A nanobody at the surface of YfcL

The starting design is a nanobody whose three binding loops rest against a largely helical site on the YfcL protein of Agaribacter. All structures and binding outcomes here are computational estimates, and none has been measured.

Target: MILKPPFEQYLQDKEAFLDGFIDAGSEQELFAASYIHGHLSLVAANVFGLAETDTNGDVNAKYIERFTAELTTSIDDAINDKELLGDDINDVKDMLKRMFLK

Starting nanobody: EVQLQASGGGLVQAGGSLRLSCAASGRTFGALLWAWFRQAPGKEREFVTAILTPLGLTSYTDSVKGRFTISRDNAKNTVYLEMNSLKPEDTAVYYCATGTSLTGDGVYDESDYDYWGQGTQVTVSS

Predicted structure:
């Protein structure tokens, strides 16, 4: 609400949500949060760089849309490439639900 | 501009099943939040279910869990709502909606949905 552009604040809120599991999460929650955070950091750096070069003051929704699309695709690609397997897939999907759908 | 066409409603006896479809025309979305809302006579429109693509993450209101299933066919740009074990309390106009912004605290907020279908009537008789 206070101080930061809406897209930057959106990213920080999502990062803070994940960071909350570092000190207080179960082993499964810590893994899932750390896994998503890795993907988020790469995606956010790219999307934030695009937002910084946008001189027209584009609406927050444009960059949230791109961030959400790139993050979910990045994780889906990892699943399809067999980098994430078994119960780890379920743990990551459950965390994503808590992050975006709750 | 996106246009949504909801279909598949009708009259069914309690305990029966229906499958609703919501076809989108216009631009293709990469990450889409799709939802079904419903409005019963004399009540406010309420959230039923949502799906976030491409991962297929779903959320359901408590009253439909285990009876309703949302799904999406990305190739056809269509979202489905499979409704089983229907009750008279499920009688409503069902609206599909889609959006790309997740600015609210969850998927229940109508303001997160940019495009809305006209609705399809579902009537469950006792």
């Amino acid at each position: 609400m206070i101080l930061k552009p809406p897209f930057e604040q959106y990213l920080q809120d999502k990062e803070a949500f994940l960071d909350g599991f570092i000190d207080a999460g179960s082993e499964q929650e810590l893994f899932a949060a750390s896994y998503i955070h890795g993907h988020l950091s790469l995606v956010a750096a790219n999307v934030f760089g695009l937002a910084e070069t946008d001189t027209n003051g584009d609406v927050n929704a444009k960059y949230i849309e791109r961030f959400t699309a790139e993050l979910t695709t990045s994780i889906d690609d990892a699943i399809n490439d067999k980098e994430l397997l078994g119960d780890d897939i379920n743990d990551v999907k459950d965390m994503l639900k808590r992050m975006f759908l709750k | 501009e996106v246009q949504l066409q909801a279909s598949g409603g009708g009259l069914v006896q309690a305990g029966g099943s229906l499958r609703l479809s919501c076809a989108a025309s216009g631009r293709t979305f990469g990450a889409l939040l799709w939802a079904w809302f419903r409005q019963a006579p004399g009540k406010e429109r309420e959230f039923v279910t949502a799906i976030l693509t491409p991962l297929g993450l779903t959320s359901y209101t408590d009253s439909v869990k285990g009876r309703f299933t949302i799904s999406r066919d990305n190739a056809k740009n269509t979202v489905y709502l499979e409704m089983n074990s229907l009750k008279p309390e499920d009688t409503a106009v069902y609206y599909c909606a889609t959006g790309t912004s997740l600015t609210g605290d969850g998927v229940y907020d109508e303001s997160d949905y940019d495009y809305w279908g006209q609705g399809t009537q579902v009537t469950v008789s006792s």

Residues are numbered sequentially along each chain, not by an antibody scheme. CDR2 supplies most of the initial interface: its P54 and L55 lie on target T72, with L55 also reaching D76, while its L57 lies across target K93, L96, K97 and L101. Binder L52 meets target F100, and binder S59 meets target L101. From CDR1, A31 touches target A69. From CDR3, T100, L102 and V107 touch target E65, F100 and L101, respectively. Each trial mutates the reference, the best binder so far, which is initially this design.

Under the L57V mutation, interaction with the target is predicted to be essentially unaffected. The shorter CDR2 side chain gives up target L96 but still reaches K93, K97 and L101. Nearby, binder L55 gains packing on target I75 and a backbone hydrogen bond to K93, which may compensate. The reference keeps leucine.

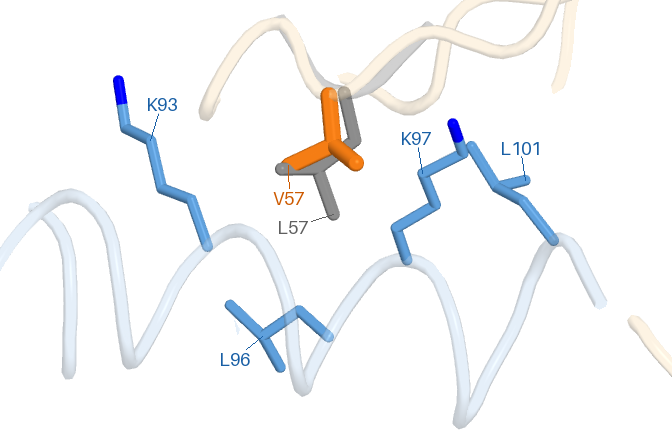
L57V beside target K93, L96, K97 and L101, with the old side chain in gray, the new one in orange and target residues in blue. Throughout, dashed lines are the polar contacts of just the one model drawn; the text counts only contacts that most of the models share.

R27Y/L55F yields a binder expected to grip less firmly than the reference. R27, in CDR1, has no steady contact to lose, whereas L55 lies against target T72 and D76. An aromatic ring may fit that helical surface poorly, but the variant has no reliable pose, and the two mutations cannot be judged separately.

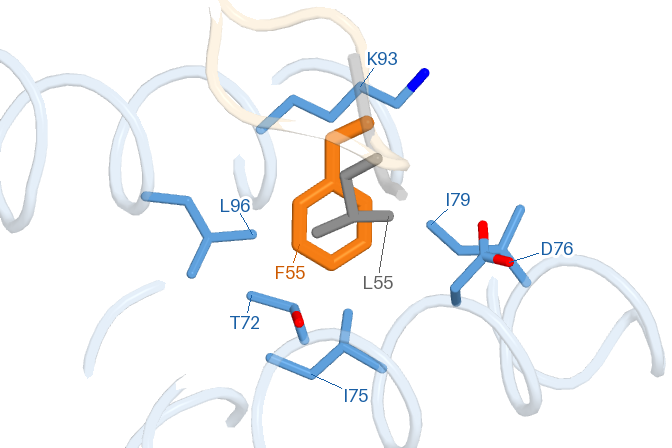
L55F with target T72, I75, D76, I79, K93 and L96.

Much weaker binding is computed for L33I/L57Y/S59T. In the reference all three binder positions adjoin target L101, L33 only marginally, and L57 also covers K93, L96 and K97. Added bulk and branching could crowd this patch, though the variant cannot be placed well enough to tell.

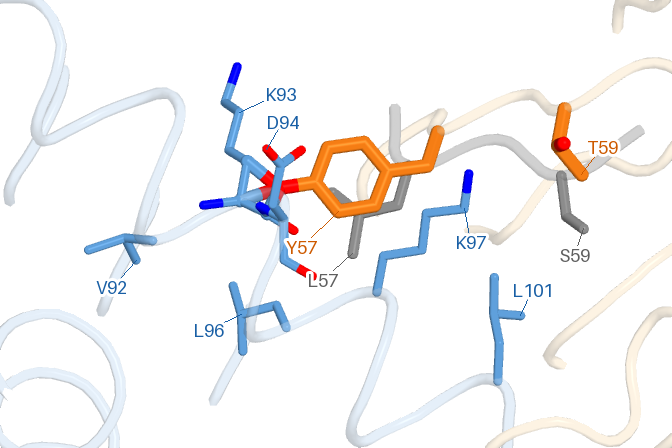
L57Y and S59T with target K93, L96, K97, L101 and their neighbours.

Upon Y113W, modelling suggests that the binder gains affinity, and this variant becomes the reference. Neither ring at this CDR3 position touches the target steadily. Elsewhere, binder L55 gains a backbone hydrogen bond to target K93, binder L102 packs against target I64, and binder Y108 hydrogen-bonds to the backbone of target L101, while binder T100 leaves target E65. The effect is presumably indirect, perhaps through the way the larger ring supports the loop.

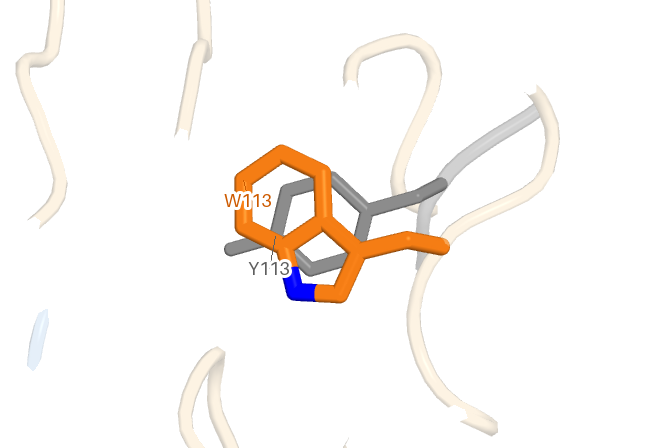
Y113W, with no target residue near enough to be drawn.

With P54V/L55F/L57V, the predicted interaction is strongly disfavoured. These mutations alter the CDR2 stretch that covers target T72, D76, K93, L96 and K97, and no dependable pose remains. Since L57V alone was tolerated in the starting design, suspicion falls more on the loss of proline's backbone constraint, the larger ring at 55, or the combination.

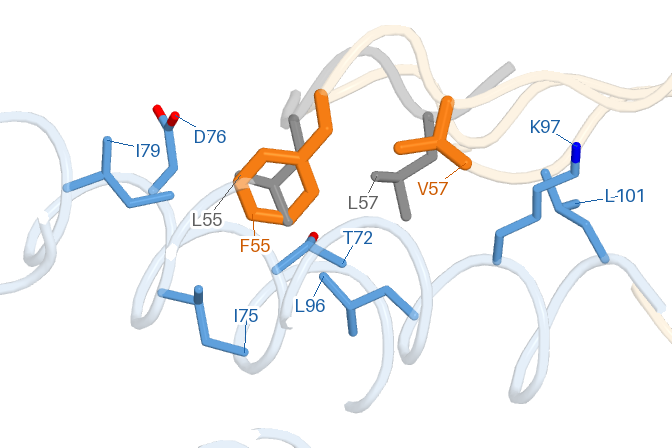
L55F and L57V with target T72, D76, L96, K97 and nearby residues.

L52R yields a binder whose modelled grip is far looser. In the reference this CDR2 leucine packs against target F100 and L101, whereas the arginine variant finds no convincing placement. Because the mutation stands alone, the loss belongs to position 52. A long, charged side chain is probably a poor partner for these two hydrophobic residues.

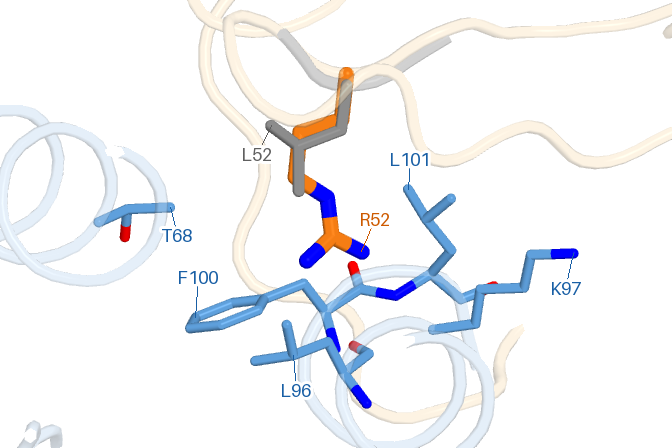
L52R laid onto the earlier pose, with target T68, L96, K97, F100 and L101.

For L52Q/T58S, the computed binding is much weaker, with no trustworthy pose. Glutamine puts a polar amide where leucine met target F100 and L101. Binder T58, also in CDR2, bonds to target K97 through its backbone, which serine could in principle do too. Position 52 is therefore the likelier cause, although it is not isolated here.

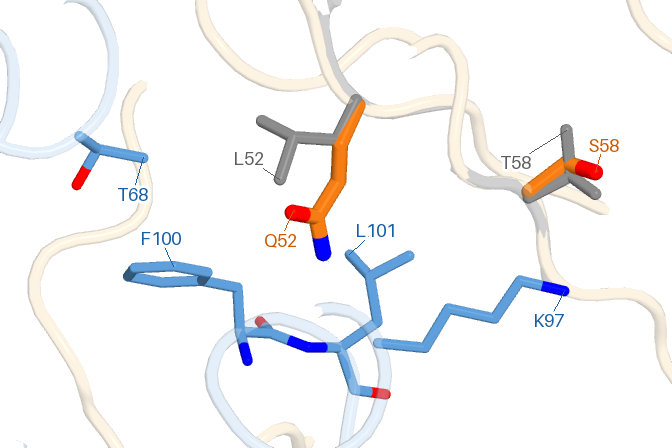
L52Q and T58S laid onto the earlier pose, with target T68, K97, F100 and L101.

Modelling indicates that L52Y/T58W/Y108G costs the binder much of its affinity. Large rings enter CDR2 beside target K97, F100 and L101, while CDR3 loses the tyrosine that hydrogen-bonds to the backbone of target L101 and K102. The variant's placement is uncertain, and any of these changes could be responsible. Taken together, the results at 52 suggest that both leucine's size and its nonpolar character matter.

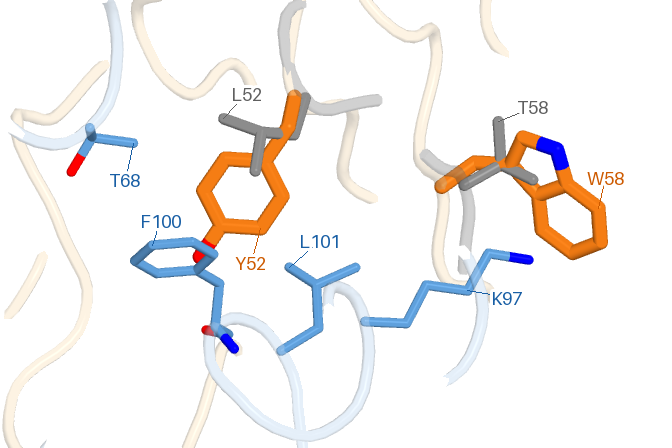
L52Y and T58W with target T68, K97, F100 and L101.

Under L32I, the interaction is predicted to stay about the same. The CDR1 leucine lies on target E65, T68 and A69, and isoleucine keeps T68 and A69. Binder T103 also loses its packing on target I64. This part of the helix appears to tolerate a differently branched aliphatic side chain, but the reference is unchanged.

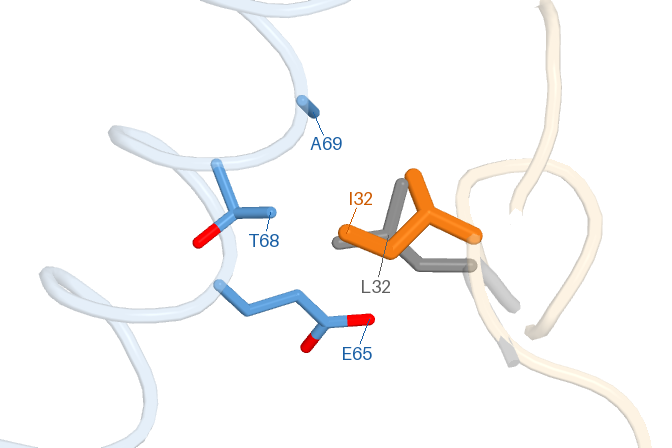
L32I with target E65, T68 and A69.

S59R gives a binder expected to hold the target far less firmly. The small CDR2 serine sits against target L101, and with arginine there the complex has no credible pose. Limited room is a plausible explanation, as is a positive charge arriving near target K97 and K102.

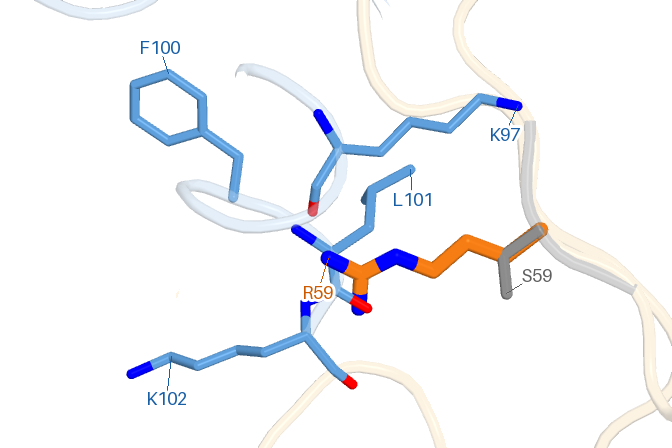
S59R laid onto the earlier pose, with target K97, F100, L101 and K102.

Tighter binding is computed for L32V/T100R/S101G, and all three mutations pass into the reference. Binder V32 keeps target T68 and A69 while releasing E65. In CDR3, where T100 had no steady contact, R100 packs against target Y10 and I64 and hydrogen-bonds to the backbone of target F100, despite lying near the like charge of K14. Binder G101, like the serine before it, makes no lasting contact.

The rest of the interface adjusts. Binder L52 and the backbone of T53 engage target T72, binder L102 trades target I64 and T68 for N60, and binder L55 loses its bond to target K93. Arginine's reach is an attractive explanation for the gain, but the three mutations are not tested separately.

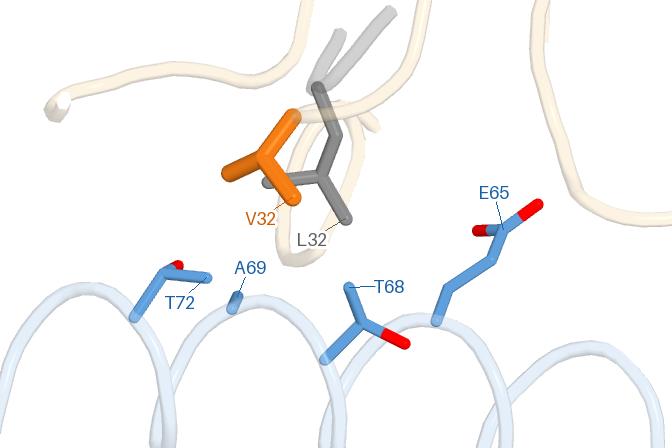
L32V with target E65, T68, A69 and T72.

Upon A50W/L55G/V107G, the modelled binder loses a great deal of affinity. The glycines remove side chains that cover target T72 and D76 from CDR2 and target L101 from CDR3. Tryptophan, meanwhile, replaces a CDR2 alanine that only grazes target L101. Lost packing and new crowding could both contribute, but no reliable pose distinguishes them.

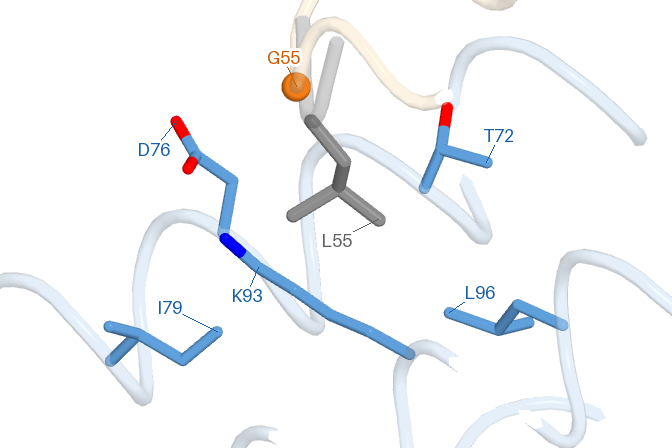
L55G laid onto the earlier pose, with target T72, D76, I79, K93 and L96.

Under V32L/L55F, the predicted interaction is heavily disfavoured, and the binder cannot be placed with confidence. The first mutation restores a leucine that earlier references accommodated beside target T68 and A69. The second again puts phenylalanine where leucine meets target T72 and D76. Its recurrence among poorer variants suggests a bad fit, although it never appears alone.

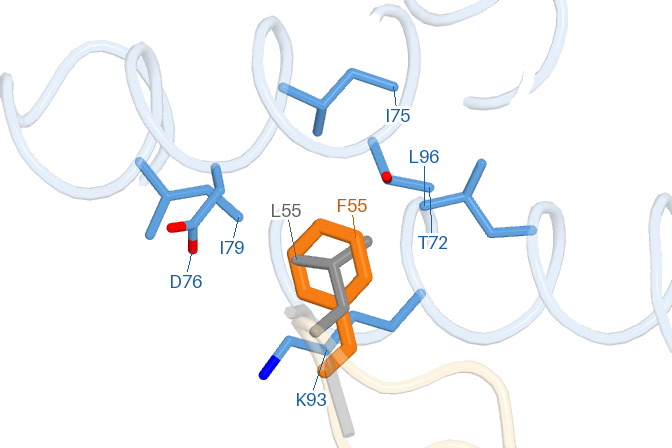
L55F with target T72, I75, D76, I79, K93 and L96.

T58I/S59G/D105N yields a far weaker predicted grip. Binder I58 preserves the backbone bond to target K97, and G59 brushes target L101 much as serine did. In CDR3, N105 loses aspartate's negative charge and its backbone hydrogen bond to target K102. Binder L52 also leaves target L101, and binder R100 exchanges target Y10 and F100 for A61. The damage appears to be spread across both loops.

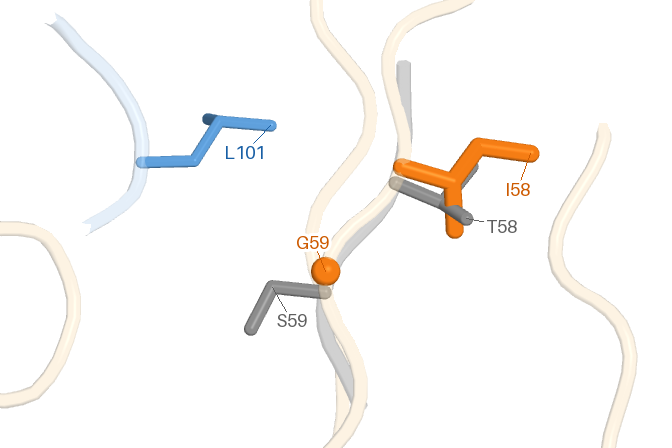
T58I and S59G with target L101.

For G30S/G99A, the computed binding is tighter, and the pair is carried forward. The glycines, in CDR1 and CDR3, make only glancing contact around target E65. S30 does no more, and A99 has no steady contact. The pose shifts, however: binder R100 leaves target Y10 and F100, forms a salt bridge with D58, packs on A61 and makes a backbone-to-backbone hydrogen bond with E65. Binder L102 leaves target N60. Replacing flexible glycines may favour a loop shape that brings the arginine to acidic partners.

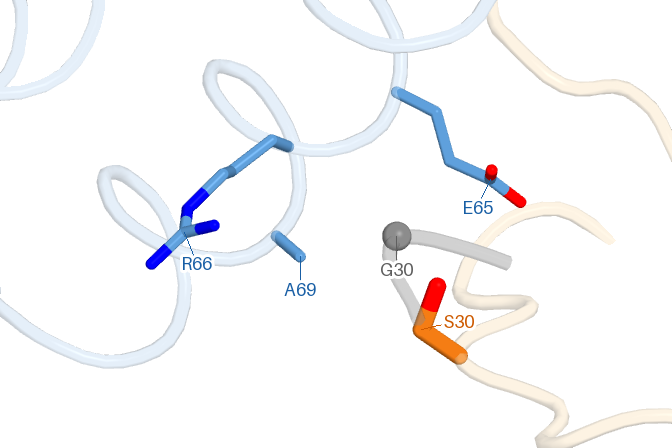
G30S with target E65, R66 and A69.

Modelling suggests that the binder loses affinity upon P54S/D112S. Proline packs against target T72, T73 and D76. Serine adds hydrogen bonds to both threonines but keeps packing only on T72, and neighbouring binder T53 loses its backbone bond to that residue. In CDR3, S112 lacks the backbone bond that D112 makes to target K4. The new hydrogen bonds apparently do not repay these losses.

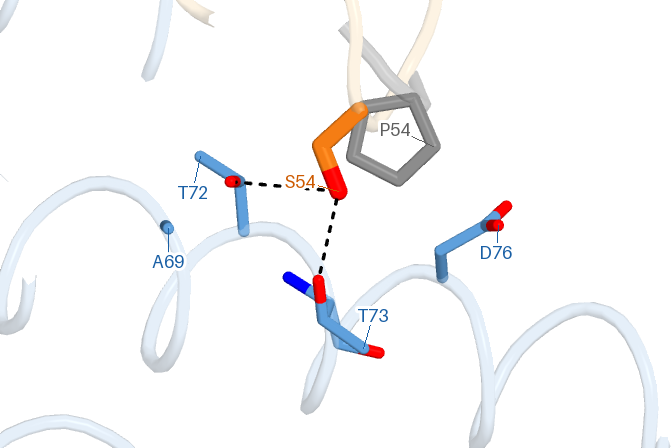
P54S with target A69, T72, T73 and D76.

With R100Q/V107L, the interaction is predicted to be disfavoured. Glutamine still packs on target A61 and E65, but arginine's salt bridges to D58 and E65 disappear, as does its backbone bond to E65. Binder L107 stays on target L101 without valine's backbone bond to K102. Binder V32 gains a backbone bond to target E65, while binder P54 leaves target D76. Lost charge pairing is a likely cause, though both mutations remove interactions.

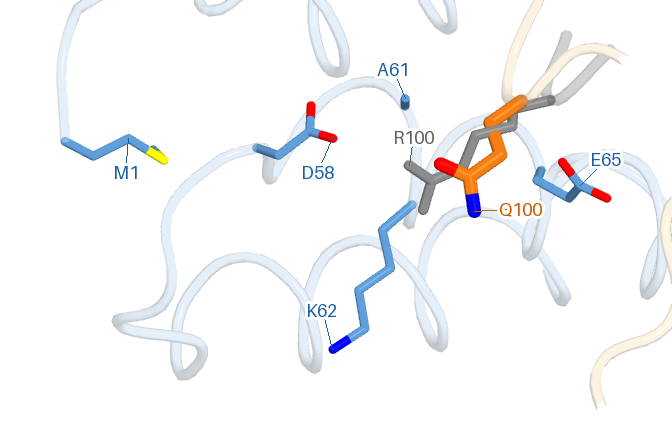
R100Q with target M1, D58, A61, K62 and E65.

T53L/T103S/D112L gives a binder expected to hold on less firmly. Binder L53 retains the backbone bond to target T72, and binder S103 still lies on target P5 and Y10. The clearest change is at binder 112, where leucine merely skims target I2 and K4 and the backbone bond to K4 is gone. As with serine there, losing an acidic residue near this lysine may contribute.

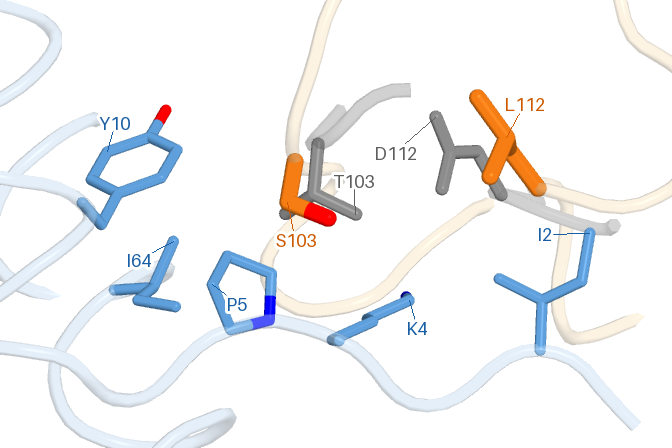
T103S and D112L with target I2, K4, P5, Y10 and I64.

Much weaker binding is computed for L33T/L55I/G101Q, and the binder adopts a different pose. Its position 33 loses a faint contact with target L101. Binder I55 lies on target H39 and L42 instead of T72 and D76. Binder Q101 packs on target F31 and Y35 and bonds to the backbone of S34, whereas glycine made a backbone bond to K4. These new contacts probably reflect a disrupted original fit, for which no single mutation can be blamed.

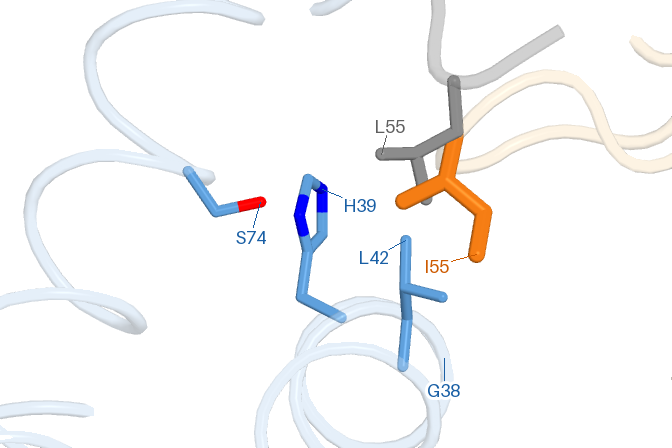
L55I with the old binder laid onto the new pose, beside target G38, H39, L42 and S74.

The best design overall is thus the reference carrying G30S/L32V/G99A/T100R/S101G/Y113W. It has a confidently modelled interface and is predicted to bind far better than the starting design.

Final nanobody: EVQLQASGGGLVQAGGSLRLSCAASGRTFSAVLWAWFRQAPGKEREFVTAILTPLGLTSYTDSVKGRFTISRDNAKNTVYLEMNSLKPEDTAVYYCATARGLTGDGVYDESDWDYWGQGTQVTVSS

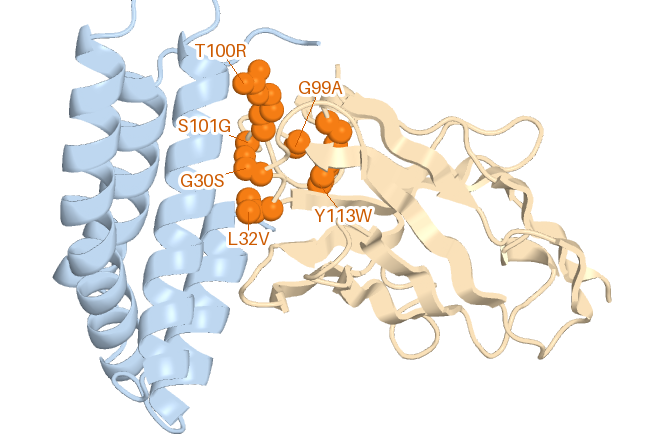
The final complex, with the target in pale blue, the binder in pale orange and side chains that differ from the start as orange spheres.

Against this target, the predictions favour keeping CDR2 compact and largely nonpolar. Binder L52 covers target T72, F100 and L101, P54 and L55 fit the helix around target T72 and D76, and L57 meets target K93 and L96, with valine tolerated at 57 in the starting design. The backbone of binder T53 bonds to target T72, and serine suits binder position 59. In CDR1, a modest aliphatic residue at 32 serves beside target A69.

In CDR3, the predictions favour complementary charges and backbone bonds. Binder R100 pairs with target D58 and E65, while binder D114 pairs with target K4, which also bonds to the backbones of binder G101 and D112. Binder V107 packs on target L101 and bonds to the backbone of K102. Binder T103 covers target P5 and Y10, and binder S111, D114 and Y115 lie along target M1 and I2. Binder S30, A99 and W113 seem to help indirectly.

The clearest mutations to avoid are arginines at binder 52 and 59, each predicted to be very damaging alone. Evidence from combined mutations also argues against aromatic bulk in CDR2, replacing P54 or L55, and removing the charges at binder 100 and 112.